# Fitting an antibody to a homing endonuclease associated repeat-containing protein

The surface this antibody Fv covers is made of helices and their adjoining loops, with acidic and basic side chains close together. It belongs to a homing endonuclease associated repeat-containing protein from Phenylobacterium.

Target sequence: MTDRPRHRTATDDELLEDLRRLLDEHGKLTMSLIEASPITRSPNTYVRRFGSLTAAYARIGYKMSERQCAAAARFRRPQRNG

Starting antibody: VH: QVQLQQPGTDLVKPGASVKLSCKASGYTFTNYYIHWVKQRPGQGLEWIGNIFPDDDDINQNEKFKNKATLTVDKSSSTAYMHLSSLTSEDSAVYYCAITRNGISYWGQGTTLTVSS VL: DIVMTQSQKFMSTSVGDRVSVTCKASQNVINRLAWYQQKPGQSPKALIYSASSRQSGVPDRFTGSGSGTDFTLTISDVQSEDLTEYFCEQYFSTPYTFGGGTKLEIK

The two are predicted to dock like this:
Amino acid sequence: MTDRPRHRTATDDELLEDLRRLLDEHGKLTMSLIEASPITRSPNTYVRRFGSLTAAYARIGYKMSERQCAAAARFRRPQRNG
Amino acid sequence: QVQLQQPGTDLVKPGASVKLSCKASGYTFTNYYIHWVKQRPGQGLEWIGNIFPDDDDINQNEKFKNKATLTVDKSSSTAYMHLSSLTSEDSAVYYCAITRNGISYWGQGTTLTVSS
Amino acid sequence: DIVMTQSQKFMSTSVGDRVSVTCKASQNVINRLAWYQQKPGQSPKALIYSASSRQSGVPDRFTGSGSGTDFTLTISDVQSEDLTEYFCEQYFSTPYTFGGGTKLEIK
């Protein structure tokens, strides 16, 4: 067991790998799963680092269901991606 | 430990409906898909569909679109499958199952007999 | 739908032998392939997930191999309790689908 680095900021790759592990466990990703997870940082961390949860999901190849997309659309407007 | 409890048998008449239950324990019910699978005697297994209890997100085999309706009751950690307009073709064992990190756990199945 | 084919419905073997059950997917399922054992009157028992990963409590005489479209369950040192039915399942895309099963019988 290693403690290092204990207090460093997680890298993008570490954040994404944690998200992949969560996806493998549940077969689905939601804000609630990420928030409750002991292995991931908070949803806000992913939004800050990747621009949105959807952007973080894209990095690991996860596509939301139609139901998830409909729920997300009620709270967000499409963003331009460059 | 993960357990999925299903009633052992149900006997119904053609044309009726039935609601099969699957009571879950030993894990966080809302956080995993529950799958339903049909097995007729001497035949293979057919995946009916699944439901994610937290948000009622459903994936369903088109073959069962007009036959089976999947629901959950989060307060009792119980999944339900409603089968309508029963015929002899619906006589089968019906299983519920979950998968956690690739590992699957199955109920013991409910044997449904549709007989006049 | 992805069709899962187990070309041999019956296979004869003897206790102590090595036997291989095959499963072919009609499309690439990568490694999203599971193997199940089912004894008469019982629910399926999961043996292998992710094509080659053994589920907890499954004896190491059960080995899964393959990827893509061609998969094999190998049982080394067959025991009398292994003389039952095996089937594969793809869980790559919905609807998930099962092979038709292979029954192992005493020679």

Numbering runs sequentially along each chain and follows no antibody scheme. All structures and binding outcomes here are computational estimates, and none has been measured.

At the start, heavy-chain CDR-H1 and CDR-H3 meet the target around E25 and H26, while CDR-H2 reaches the target's K28, S65 and R67. Each design is made from, and compared with, the incumbent, meaning the best design so far.

## CDR-L3 and CDR-H2

What does light-chain T94Q do?

Predicted affinity is lower, so the starting design remains the incumbent. Neither threonine nor glutamine holds a steady target contact from this CDR-L3 position, so the contacts do not explain the loss.

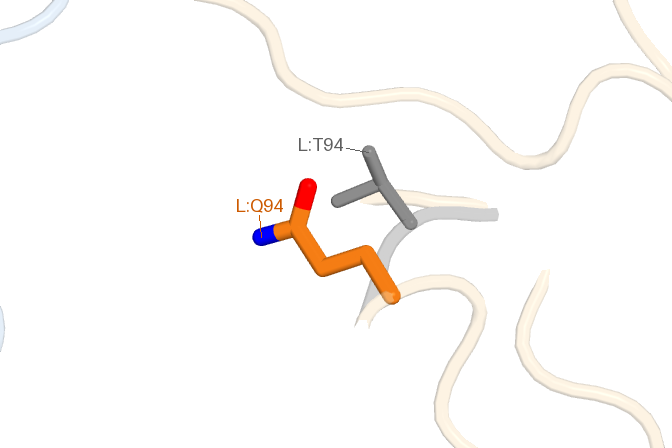
Light-chain T94Q is shown with the old side chain gray and the new one orange; target residues, blue in close-ups, are too distant to appear here. Here and below, any dashes link polar atoms that lie close in one sampled model; the description keeps to bonds found in a majority of the models.

How does heavy-chain F52L fare in CDR-H2?

It is computed to be strongly unfavorable. Phenylalanine rests against the target's K28, whereas the leucine design cannot be placed reliably. A flat ring may support lysine's long hydrocarbon stem better than a smaller, branched side chain does.

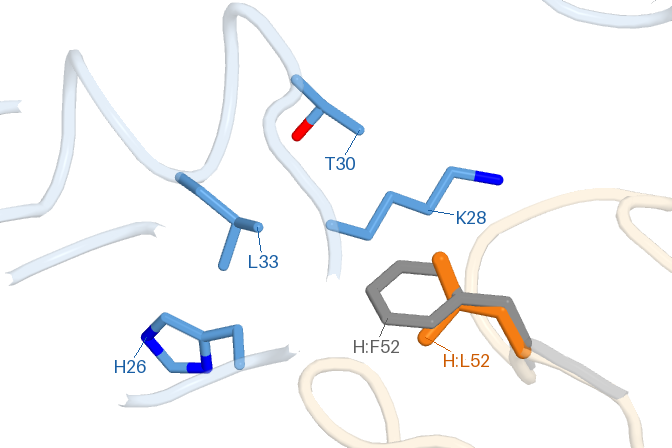
Heavy-chain F52L is laid onto the earlier pose beside target H26, K28, T30 and L33.

What about heavy-chain D54Y in the same loop?

Predicted affinity is far lower. The aspartate has no lasting target contact, yet with tyrosine no dependable binding arrangement emerges. Direct contacts do not account for this, though the aspartate might help shape the loop.

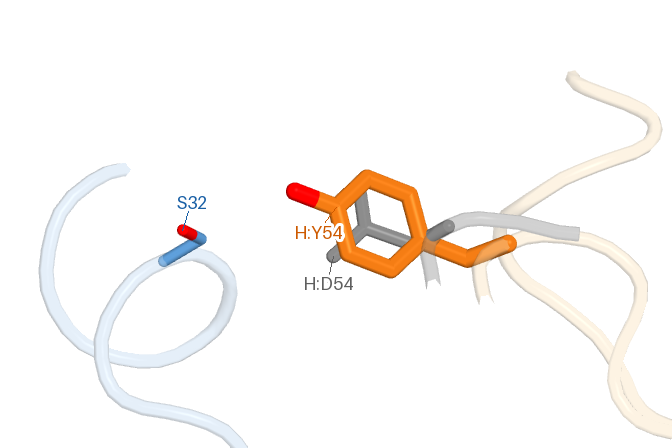
Heavy-chain D54Y appears with target S32.

## Across the heavy-chain loops

What happens with heavy-chain D57L/N101R?

The pair is computed to be unfavorable. In the incumbent, heavy-chain D57 forms a salt bridge with the target's K28, hydrogen-bonds to its S65 and leans on its R67, while heavy-chain N101 in CDR-H3 bonds backbone to backbone with target E25.

The mutant sits differently. Its leucine meets target H26, and its arginine bonds to the backbone of target I34, A36, S37 and T40 while lying against E35 and R41. These new contacts apparently fail to repay the loss of the original arrangement.

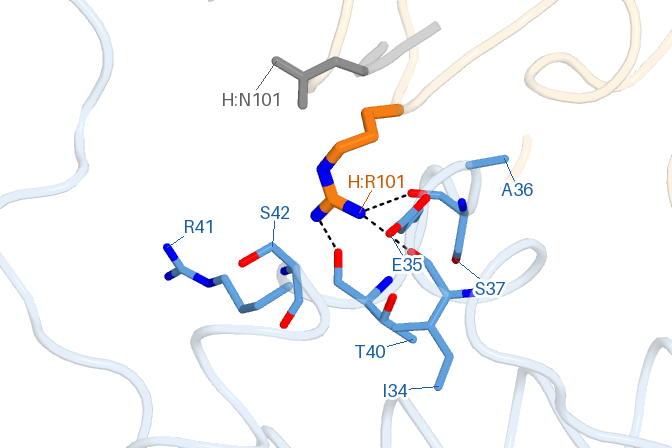
Heavy-chain N101R is shown near target I34, E35, A36, S37, T40 and R41, with the old binder laid onto the new pose.

How does the model respond to heavy-chain N31F/D55W?

Predicted affinity is much lower. Before mutation, heavy-chain N31 in CDR-H1 makes a backbone hydrogen bond to target H26 and touches target L33. Heavy-chain D55 pairs its charge with target K28 and makes a backbone hydrogen bond to target R67. Afterward the antibody has no convincing placement. Lost charge or added bulk could be responsible, but neither mutation is tested alone.

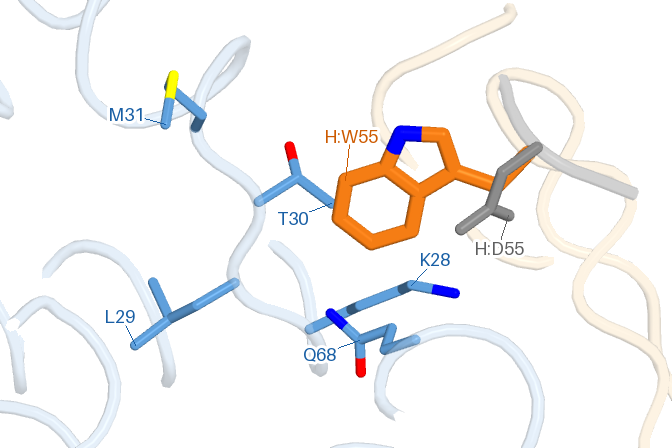
Heavy-chain D55W is laid onto the earlier pose near target K28, L29, T30, M31 and Q68.

What is the effect of heavy-chain G102P in CDR-H3?

Predicted affinity is essentially unchanged, and the mutation is not kept. Glycine only grazes target D24 and proline makes no steady contact, so this peripheral position seems to tolerate a stiffer backbone.

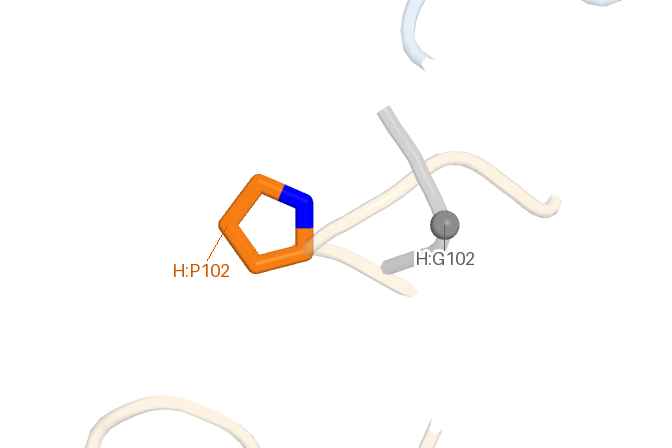
Heavy-chain G102P is shown with the old binder laid onto the new pose and no target residue near enough to draw.

Where does heavy-chain D55E/T99N lead?

It is computed to be unfavorable. Glutamate keeps the salt bridge to target K28 and the backbone bond to target R67, and CDR-H3 position 99 brushes target E25 as before. However, heavy-chain D57 loses its hold on target S65 and R67. The longer acid may disturb its neighbor, although the asparagine could also contribute.

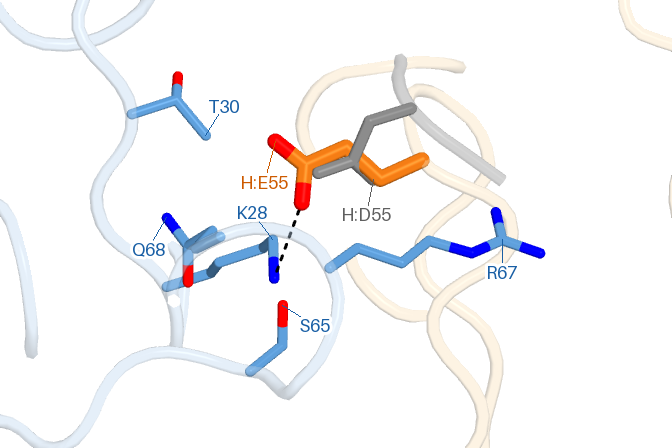
Heavy-chain D55E appears among target K28, T30, S65, R67 and Q68.

What follows from heavy-chain Y33D in CDR-H1?

Predicted affinity is far lower. Tyrosine lies across the target's G27 and K28, and with aspartate the model finds no trustworthy complex. An acid near a lysine looks attractive, but the ring's broad surface probably matters more here.

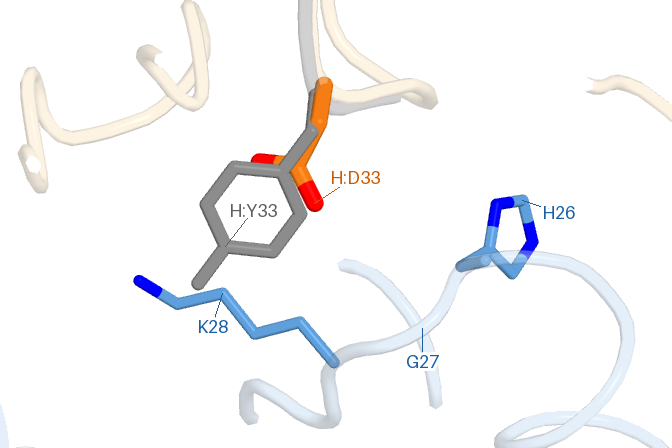
Heavy-chain Y33D is laid onto the earlier pose beside target H26, G27 and K28.

And heavy-chain Y33K/N101E?

This design is computed to be strongly unfavorable. The incumbent has the tyrosine against target G27 and K28 and the asparagine's backbone bonded to target E25, while the mutant's placement is uncertain. Losing the ring is a plausible cause, as with heavy-chain Y33D. Both new side chains could also face like charges on the target.

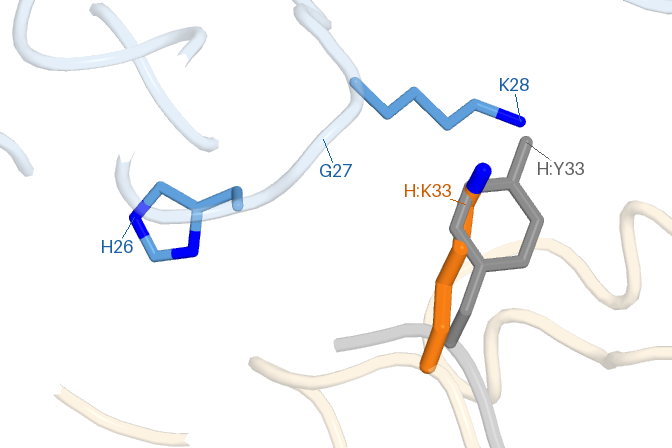
Heavy-chain Y33K is overlaid on the earlier pose with target H26, G27 and K28.

How does heavy-chain Y32N fare in CDR-H1?

Predicted affinity is higher, and this design becomes the incumbent. Tyrosine hydrogen-bonds to target E25 and rests against both it and H26, whereas the shorter asparagine bonds to the E25 backbone. Elsewhere, light-chain R32 gains contact with target L23 and light-chain F92 with target K63, while heavy-chain N31 leaves target L33. The smaller residue may let the antibody settle so that its light chain reaches the surface.

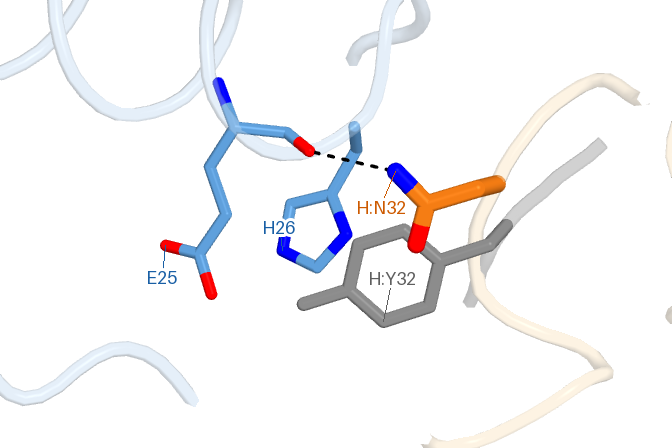
Heavy-chain Y32N appears with target E25 and H26.

## CDR-H2, CDR-H3 and CDR-L3

What does heavy-chain T99H do together with light-chain F92R?

The combination is computed to be strongly unfavorable against the incumbent, which now carries heavy-chain Y32N. Threonine's faint contact with target D24 and E25 disappears with histidine. Phenylalanine's contact with target K63 gives way to an arginine that only skims G61 and K63. Repulsion from that lysine is plausible, but the two mutations cannot be separated.

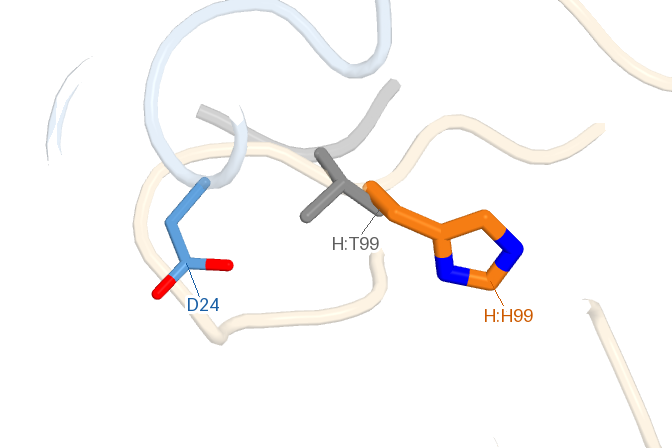
Heavy-chain T99H is shown with target D24.

What comes of heavy-chain F52W/D55Q?

Predicted affinity is much lower. Both original residues engage target K28, one by its ring and one by its charge, and the aspartate also has a backbone bond to target R67. The mutant yields no reliable complex. Tryptophan may be too large, and neutral glutamine cannot form the salt bridge.

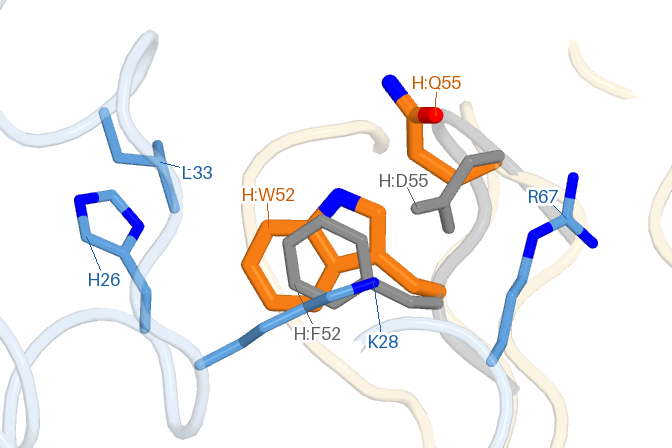
Heavy-chain F52W/D55Q is laid onto the earlier pose near target H26, K28, L33 and R67.

How does light-chain T94Q behave on this incumbent?

It is again computed to be unfavorable. Neither side chain touches the target consistently, so the cause remains unclear. Threonine may support the conformation of CDR-L3.

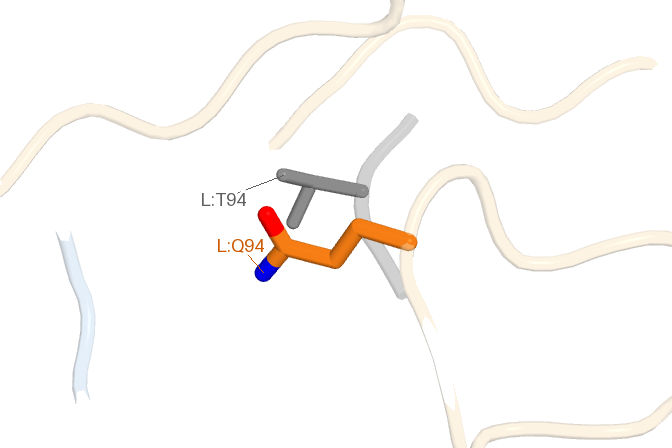
Light-chain T94Q is shown with no target residue close enough to draw.

What about heavy-chain N59S/R100Y?

Predicted affinity is far lower. Before and after, CDR-H2 position 59 just reaches target S65, and CDR-H3 position 100 just reaches target D24 and E25, so the contacts offer little explanation. One possibility is that arginine attracts those acids at a distance, which tyrosine cannot do.

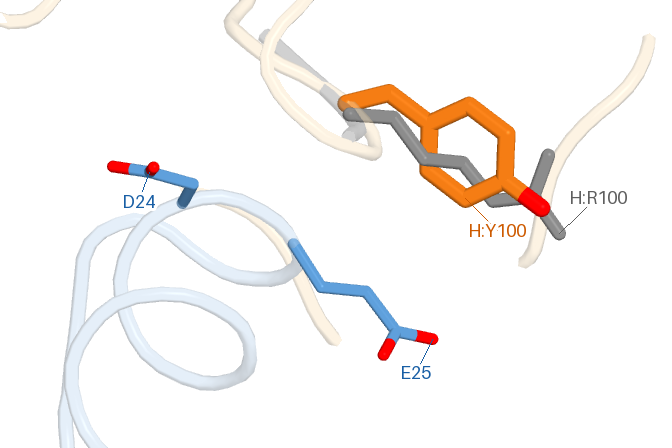
Heavy-chain R100Y appears beside target D24 and E25.

What is the effect of heavy-chain F52I?

It is computed to be unfavorable. The antibody adopts a different pose, with isoleucine against target H26 where phenylalanine had met K28. As with leucine, hydrophobicity alone seems a poor substitute for the ring's shape.

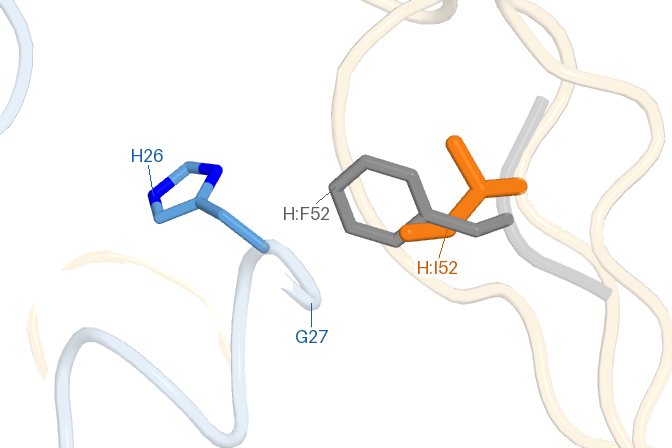
Heavy-chain F52I is shown with target H26 and G27, the old binder laid onto the new pose.

And the pair heavy-chain F52I/T99N?

Predicted affinity is much lower than the incumbent's. The pose shifts, and position 52 trades target K28 for a glancing contact with H26. Position 99, formerly brushing target D24 and E25, now brushes only E25. Heavy-chain N101 gains a backbone bond to target E25, but heavy-chain D55 and D57 let go of target R67, and D57 also loses target S65. Since heavy-chain F52I alone costs less, T99N appears to add harm in this setting.

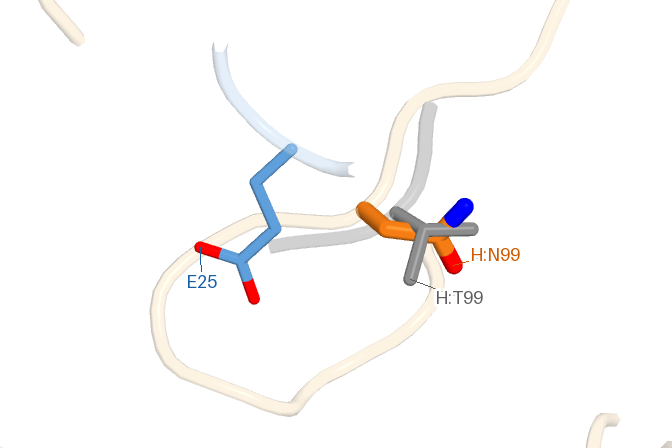
Heavy-chain T99N is shown near target E25, the old binder laid onto the new pose.

## CDR-H1 and CDR-L3

What does heavy-chain N31S do?

Predicted affinity stays about level, and the incumbent is retained. Serine preserves the backbone hydrogen bond to target H26, which probably depends little on the asparagine side chain.

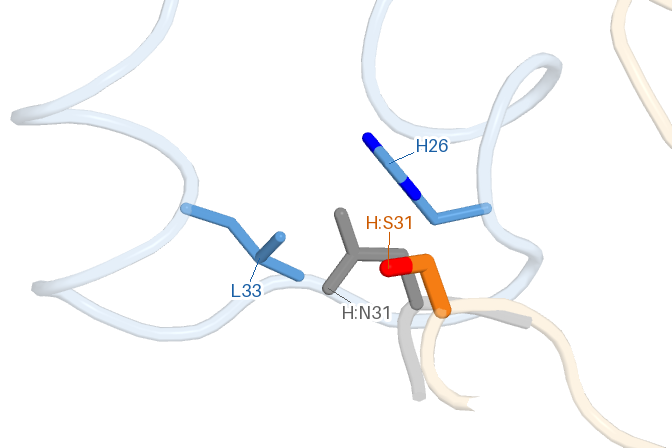
Heavy-chain N31S appears with target H26 and L33.

How does heavy-chain N31L fare alongside light-chain F92Y?

The pair is computed to be favorable and is carried forward. Leucine keeps the backbone bond to target H26 and also nestles against that residue. Tyrosine retains contact with target K63 and extends it to G61, although light-chain R32 loses a salt bridge with target D24. Closer surface fit may outweigh that loss, but neither mutation can take the credit alone.

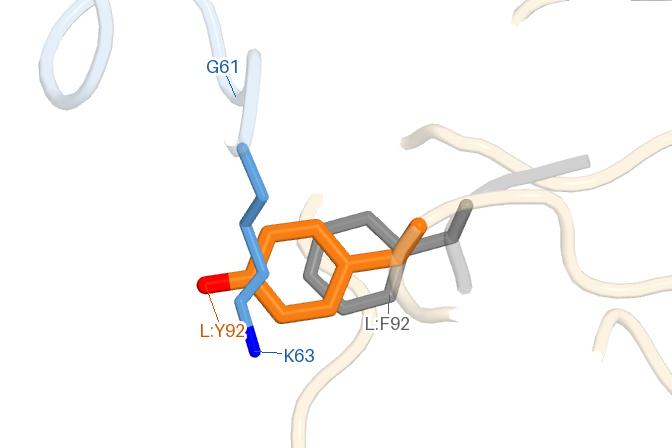
Light-chain F92Y is shown beside target G61 and K63.

## The whole interface

The best design overall combines heavy-chain N31L/Y32N with light-chain F92Y. Its predicted affinity is far higher than the starting antibody's, and its interface is modelled with confidence.

Final antibody: VH: QVQLQQPGTDLVKPGASVKLSCKASGYTFTLNYIHWVKQRPGQGLEWIGNIFPDDDDINQNEKFKNKATLTVDKSSSTAYMHLSSLTSEDSAVYYCAITRNGISYWGQGTTLTVSS VL: DIVMTQSQKFMSTSVGDRVSVTCKASQNVINRLAWYQQKPGQSPKALIYSASSRQSGVPDRFTGSGSGTDFTLTISDVQSEDLTEYFCEQYYSTPYTFGGGTKLEIK

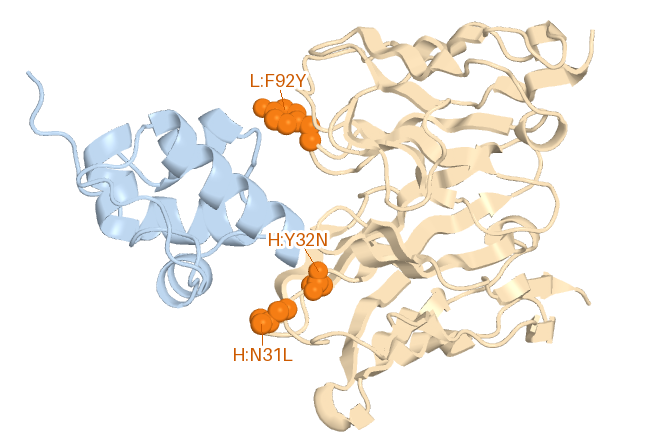
The final complex shows the target in pale blue and the binder in pale orange, with side chains that differ from the start as orange spheres.

What does this target want from a binder?

The predictions favor surrounding the target's K28 with rings and short acids. Heavy-chain Y33 and F52 provide the flat surfaces, while heavy-chain D55 and D57 supply the salt bridges. Those aspartates, with heavy-chain D56, also secure the target's S65 to R67 stretch.

Along target D24 to H26, the models favor hydrogen bonds involving the backbone, made by heavy-chain L31, a compact polar N32 and N101. On the light chain, R32 meets target L23 and G61, aromatic Y92 covers target G61 and K63, and S93 hydrogen-bonds to that lysine.

The predictions argue against charge at heavy-chain 33, replacing heavy-chain F52, and altering the CDR-H2 aspartates at 54, 55 and 57, although some of that evidence comes from paired mutations. Sparse contact does not make a position free to change: designs altering heavy-chain T99, heavy-chain N59 with R100, or light-chain T94 all have lower predicted affinity.